# Redesigning a minibinder for an HTH LysR-type domain

The target is an HTH LysR-type domain-containing protein from Alphaproteobacteria.

Target sequence: MDTIWLEDFLALLDEGSFSRAAHKRAVSPSAFSRRIRALEDWVGVPLIERTTHSVRLTAAGPAPIAQVPMG

Starting binder: SNMTPREREIAEITDKIELYEEALEFLGEIIEALRERIKQFKALAKKNPGKKAEALAEAAGDAGAVKFLVKAQKEIRKELPRLRRRLARLL

Computed backbone of the complex, before any changes:
Amino acid sequence: MDTIWLEDFLALLDEGSFSRAAHKRAVSPSAFSRRIRALEDWVGVPLIERTTHSVRLTAAGPAPIAQVPMG
Amino acid sequence: SNMTPREREIAEITDKIELYEEALEFLGEIIEALRERIKQFKALAKKNPGKKAEALAEAAGDAGAVKFLVKAQKEIRKELPRLRRRLARLL
């Protein structure tokens, strides 16, 4: 899974487009989007914003990751 | 159109280099946050025996994510010189 996720993530950065990256990875755009979400769920933070035709990194940042139960 | 094919390729490679550089910084921030969270889970496991197994499982999951993100940074760092050389040939 992590090898597939790595190739998906790198393809997304390389293509700059969800549709072109999905095509390069030989999957439908919906299947590709689900795989990116699975990666983000595993990492625990959104990585990629898809608000337009272009690929952007999220503005949310890592702050929620650093929050664990005090104690 | 206002761009020749060559000018378009220059713009596309320039944008990609900028995205890759931004990604290296962004991934580094996530890695740092995950490493801090791993430390906190390990401390919780030592402090609270009732939560030890769960805390260590969480730390192991975070360690896996760190390994993935470090590997992503390595691949990006390998590609940047290729993109920069390609850009230089077009300029």

All structures and binding effects here are computed predictions, not measurements.

## Trial 1: L34K

Q: What does L34K do in the binder's first helix?

A: It is predicted to strengthen binding, and this becomes the working design. L34 has no stable contact with the target, whereas K34 hydrogen-bonds to the backbone of target V43 and rests against target V43 and I65. Lysine probably suits this spot because it pairs a greasy stem with a hydrogen-bonding tip.

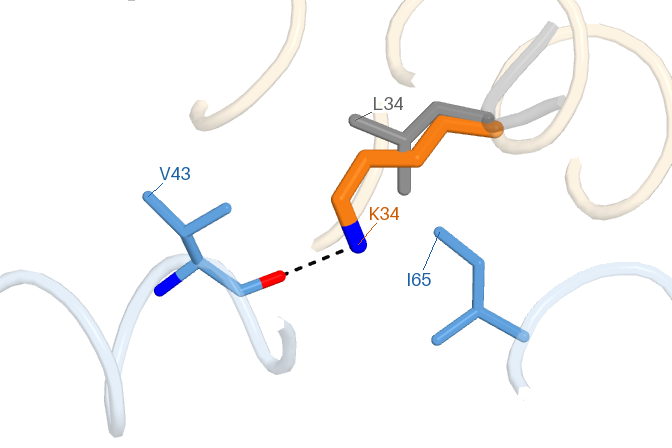
L34K near target V43 and I65, with the old side chain gray, the new one orange and target residues blue. Here and below, any dashes link polar atoms that lie close in one sampled model; the text follows the consensus of the predictions, so the two can differ.

## Trial 2: F26Y and E79R

Q: How do F26Y in the first helix and E79R in the second fare?

A: Predicted binding strengthens, and both mutations join the working design. Y26 keeps the ring's contact with target L47, gives up L57 and hydrogen-bonds to the P46 backbone. Where E79 made no lasting contact, R79 lies against target L10 and forms a salt bridge with D14, which binder K16 relinquishes. Either mutation could explain the gain.

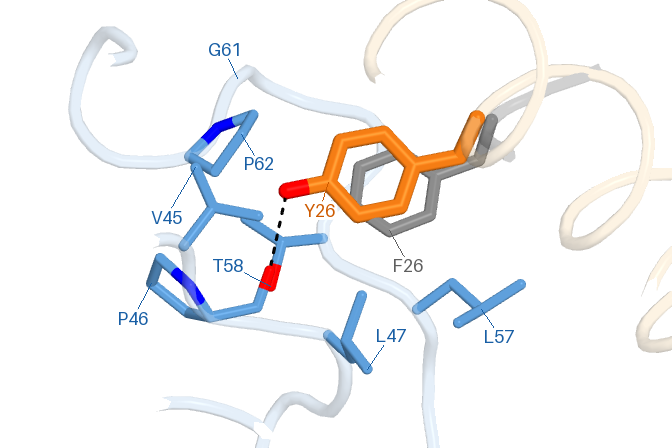
F26Y beside target P46, L47 and L57.

## Trial 3: L19F and A72L

Q: What if L19F and A72L enlarge a side chain on each helix?

A: The pair is predicted to weaken binding and is dropped. F19 touches target L13 and L57, just as leucine does. L72 reaches beyond target F9 to L6 and L10, but binder L27 loses F9 and binder K16 no longer leans on D14. The added bulk may displace neighbors.

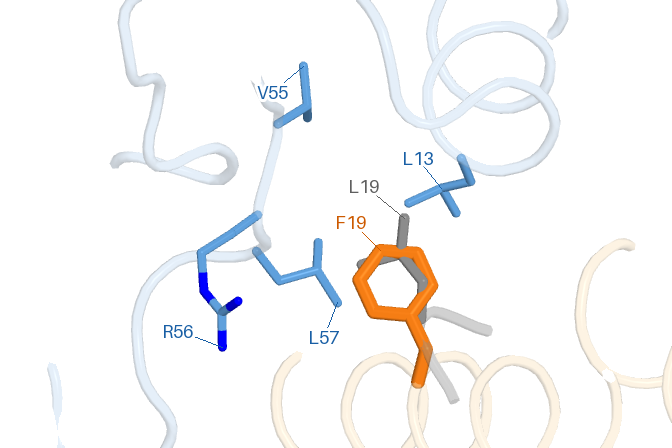
L19F with target L13, R56 and L57.

## Trial 4: K51A and E75R

Q: Do K51A and E75R, both in the second helix, matter?

A: Predicted binding hardly moves, so neither is kept. Position 51 makes no lasting contact either way. R75 retains glutamate's contact with target L10 and adds a salt bridge to E7, perhaps one too exposed to water to contribute much.

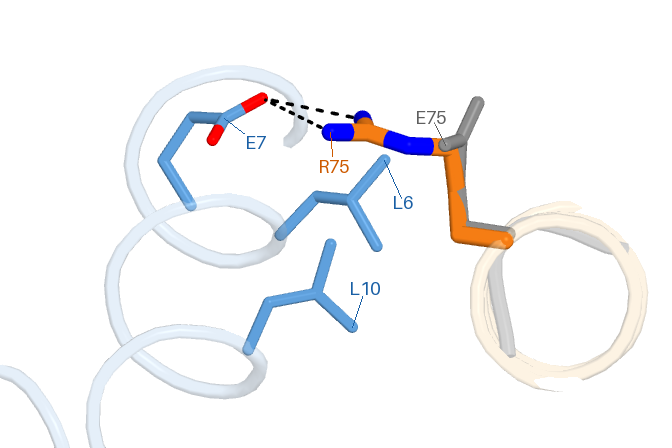
E75R with target L6, E7 and L10.

## Trial 5: R37L

Q: What follows from R37L in the first helix?

A: Binding is predicted to stay about the same, and the working design stands. R37 lies against target I65 and A66 and hydrogen-bonds to the A66 backbone; leucine does neither. Binder Y26 and L27 pick up target I65, so this loop may rearrange to compensate.

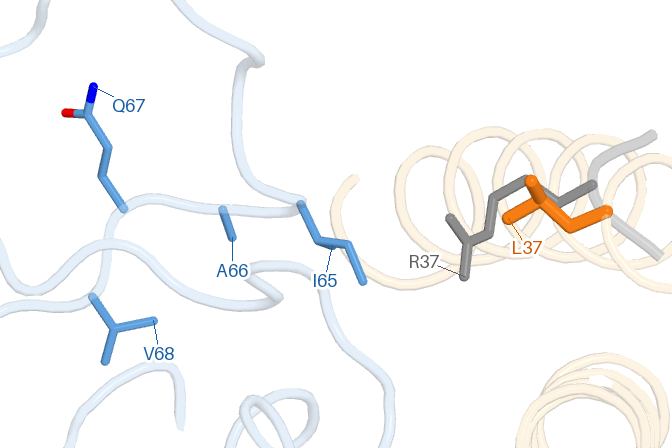
R37L near target I65 and A66.

## Trial 6: A23F and R37V

Q: How does the first helix respond to A23F with R37V?

A: The prediction is weaker binding, so both are discarded. V37 loses arginine's loop contacts. F23 extends alanine's contact with target L57 to F9 and L47, while binder L19 loses L13 and binder Y26 loses L47. Since R37L was tolerated, crowding by F23 is the likelier cause, though it is not tested alone.

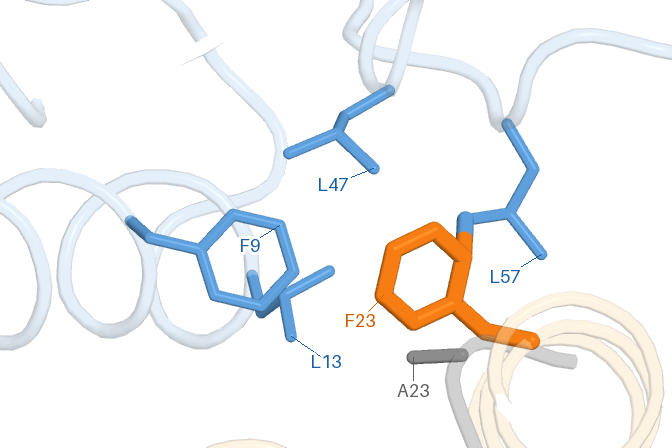
A23F among target F9, L13, L47 and L57.

## Trial 7: L19E and F68Y

Q: What happens when L19E and F68Y add polar groups?

A: They are predicted to weaken binding greatly and are rejected. No reliable bound arrangement emerges, so there are no new contacts to read. In the working design, L19 sits against target L13 and L57, and F68 against D2, W5, L6, L39 and W42. Burying a charge or hydroxyl in such largely oily surroundings could be costly.

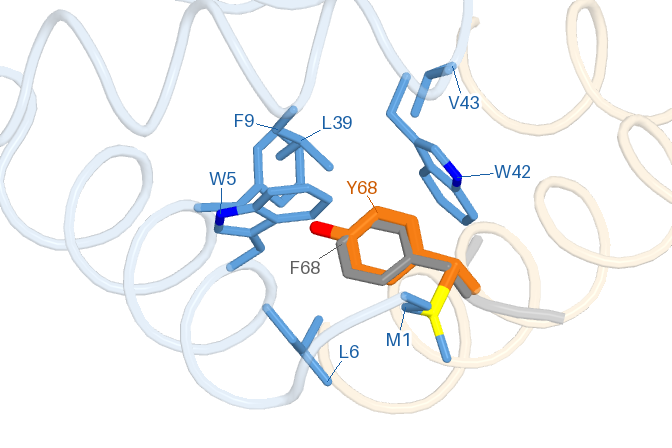
F68Y among target W5, L6, L39 and W42.

## Trial 8: Y20F and A72L

Q: What comes of pairing Y20F with A72L?

A: Predicted binding is essentially unchanged, and neither carries forward. F20 still touches target L13 but lacks tyrosine's hydrogen bond to D14. L72 again spreads from target F9 to L6 and L10, with binder L27 losing F9. These gains and losses may cancel.

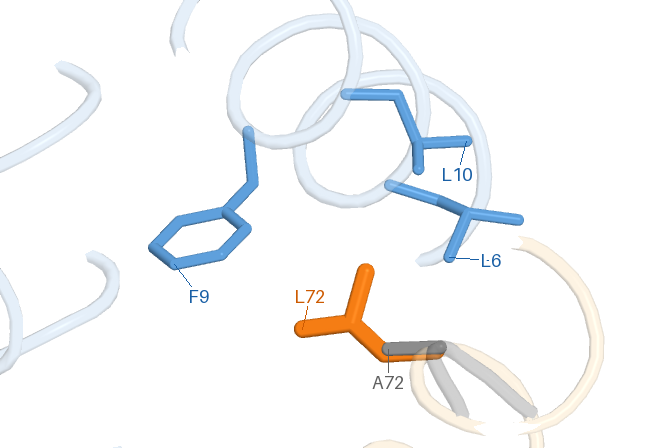
A72L against target L6, F9 and L10.

## Trial 9: K34M and F68S

Q: Where do K34M and F68S take the design?

A: Predicted binding weakens sharply, and the working design stays. M34 only grazes target V43 and I65, and cannot make lysine's backbone hydrogen bond. S68 hydrogen-bonds to target D2 and keeps W5 and W42, but loses L6 and L39. Serine probably leaves the ring's space unfilled, although both mutations may contribute.

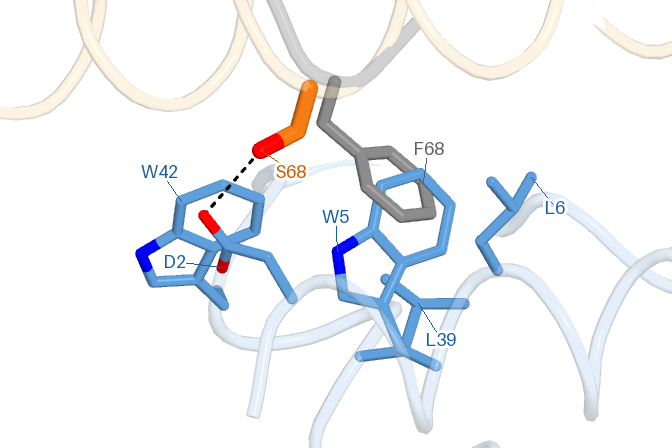
F68S with target D2, W5, L6, L39 and W42.

## Trial 10: K51H

Q: Does K51H in the second helix have an effect?

A: No appreciable change in binding is predicted, so K51 remains. Neither lysine nor histidine holds a contact with the target, which fits the earlier tolerance of alanine here.

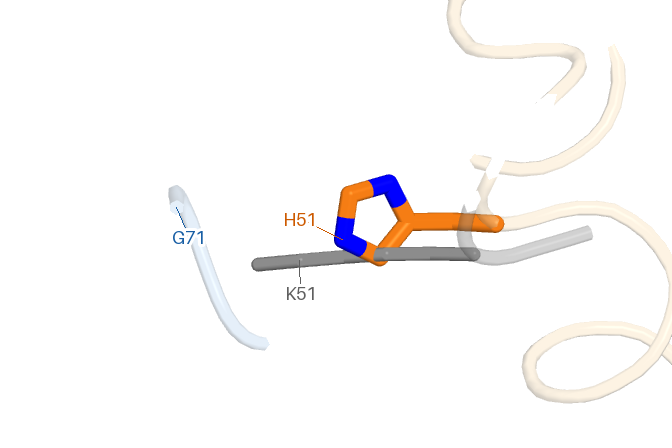
K51H, shown with target G71.

## Trial 11: E25G and Y26F

Q: What do the neighboring mutations E25G and Y26F do?

A: They leave predicted binding about level and are not adopted. Position 25 stays off the interface. F26 loses the hydrogen bond to the target P46 backbone, but keeps L47 and adds L57, T58 and A60. Either ring seems acceptable, hinting that E79R mattered more in trial 2.

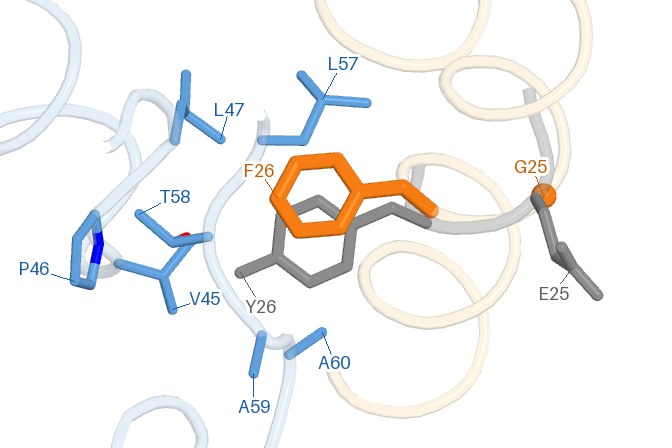
Y26F and E25G near target P46, L47, L57, T58 and A60.

## Trial 12: K16R and L27F

Q: How do K16R and L27F play out in the first helix?

A: Together they are predicted to weaken binding substantially, and both are dropped. K16 rests on target D14; R16 hydrogen-bonds to that residue's backbone but comes close to the positive charge of target R20. F27 adds target L47 to leucine's F9 contact, while binder L69 loses V43. Repulsion, crowding or both could be responsible.

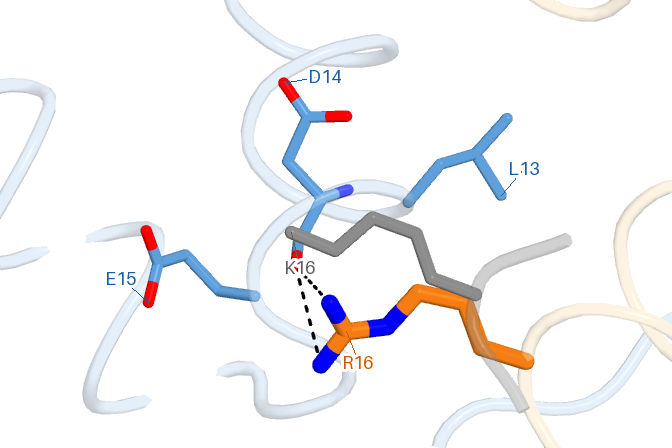
K16R beside target L13, D14 and E15.

## Trial 13: R37H

Q: What does R37H bring to the first helix?

A: Predicted binding holds roughly steady, and R37 stays. Histidine gives up arginine's contacts with target I65 and A66. As with R37L, the design appears to depend little on them.

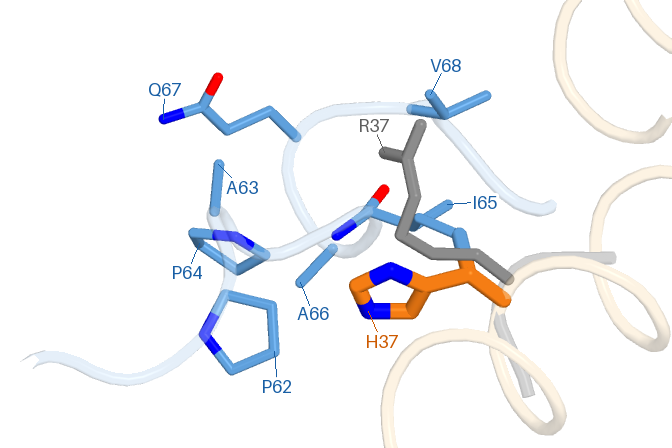
R37H along the target loop from P62 to V68.

## Trial 14: L19F and A65I

Q: What results when L19F is combined with A65I?

A: This combination is predicted to strengthen binding and becomes the working design. In the second helix, binder A65 only brushes target W42 and V43, whereas isoleucine settles against both. F19 keeps target L13 and trades L57 for R56. Filling the gap at 65 is a plausible explanation, especially as L19F appeared in a weaker pair earlier, but neither mutation is isolated.

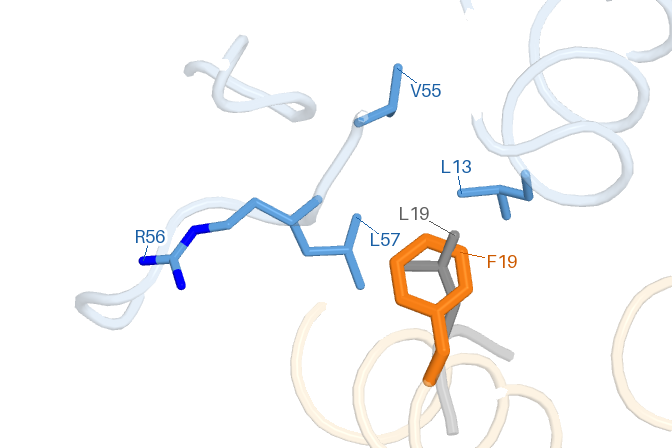
L19F beside target L13, R56 and L57.

## Trial 15: R79M

Q: What is the effect of R79M in the second helix?

A: It is predicted to weaken binding, so R79 is retained. Arginine lies against target L10 and D14 and forms a salt bridge with D14; methionine keeps none of this. As a lone mutation, it supports the value of a positive charge here.

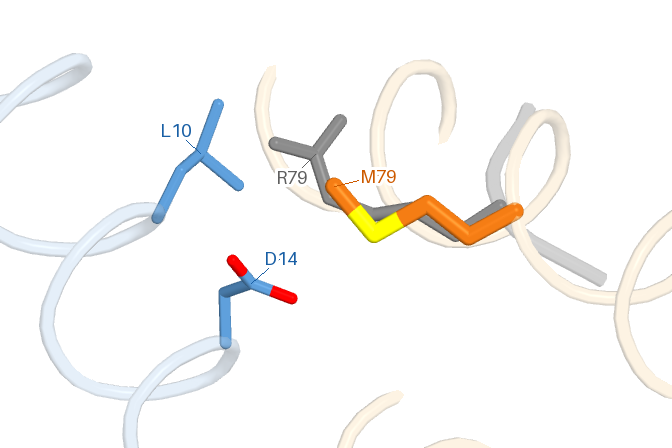
R79M with target L10 and D14.

## Trial 16: E29M and F41M

Q: How do E29M and F41M fare in the first helix?

A: Little changes in predicted binding, and neither is kept. M29 touches target P62 as glutamate does, while M41 loses phenylalanine's contact with V68. This loop seems undemanding about its partners.

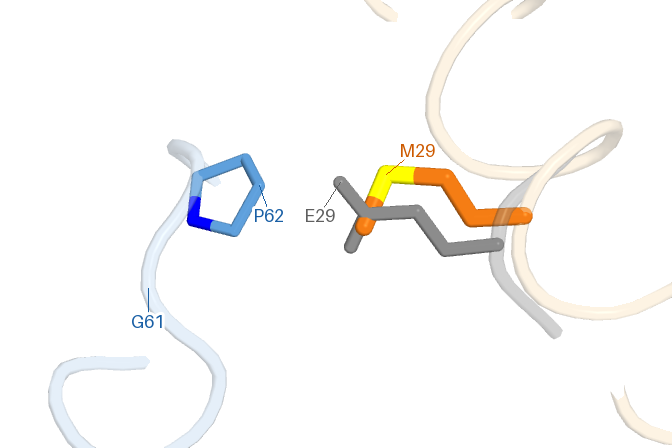
E29M next to target G61 and P62.

## Trial 17: E22D and E75P

Q: What about E22D together with E75P?

A: Weaker binding is predicted, and the working design is unchanged. Binder D22 loses glutamate's faint contact with target L57. P75 still touches target L10, but binder R79 no longer nestles against L10 and D14. Proline lacks the backbone NH that a helix uses for hydrogen bonding, so it may distort the turn leading to R79.

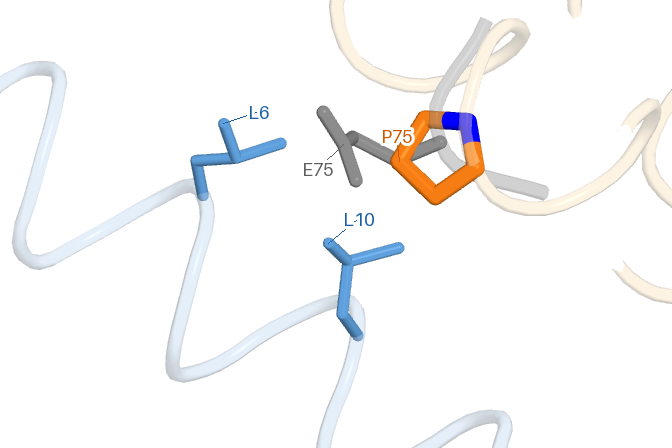
E75P near target L6 and L10.

## Trial 18: F41N

Q: What does F41N do in the first helix?

A: Binding is predicted to remain much the same, and F41 stays. Asparagine loses the contact with target V68, as does neighboring binder Q40. As with methionine, the loss seems to cost little.

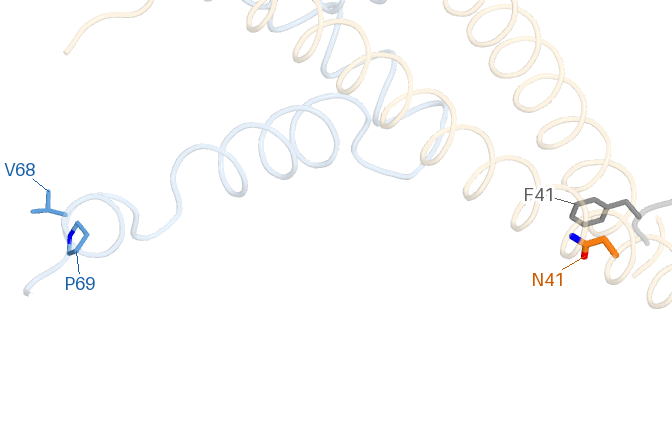
F41N near target V68 and P69.

## The final design

The best design comes from trial 14 and carries L19F, F26Y, L34K, A65I and E79R. It is predicted to bind far more strongly than the start, with a confidently modelled interface.

Final binder: SNMTPREREIAEITDKIEFYEEALEYLGEIIEAKRERIKQFKALAKKNPGKKAEALAEAAGDAGIVKFLVKAQKEIRKRLPRLRRRLARLL

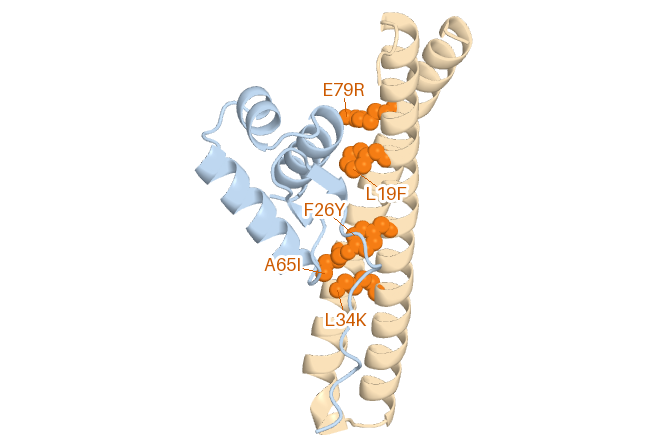
The final complex, with the target pale blue, the binder pale orange and mutated side chains as orange spheres.

## What this target wants

The predictions favor a hydrophobic center: binder F68 against target W5, L6, L39 and W42, isoleucine at 65 against W42 and V43, leucine or phenylalanine at 19 against L13, and an aromatic ring at 26 against L47. At the edges, they favor long, positive side chains, with binder K34 reaching the target V43 backbone and R79 pairing with target D14.

Binder positions 37, 41 and 51 appear tolerant, and enlarging A72 shows no benefit. The predictions discourage removing R79's charge. Less certainly, because these mutations came in pairs, they discourage polar residues at 19 or 68, bulky rings at 23 or 27, arginine at 16 near target R20, and proline at 75.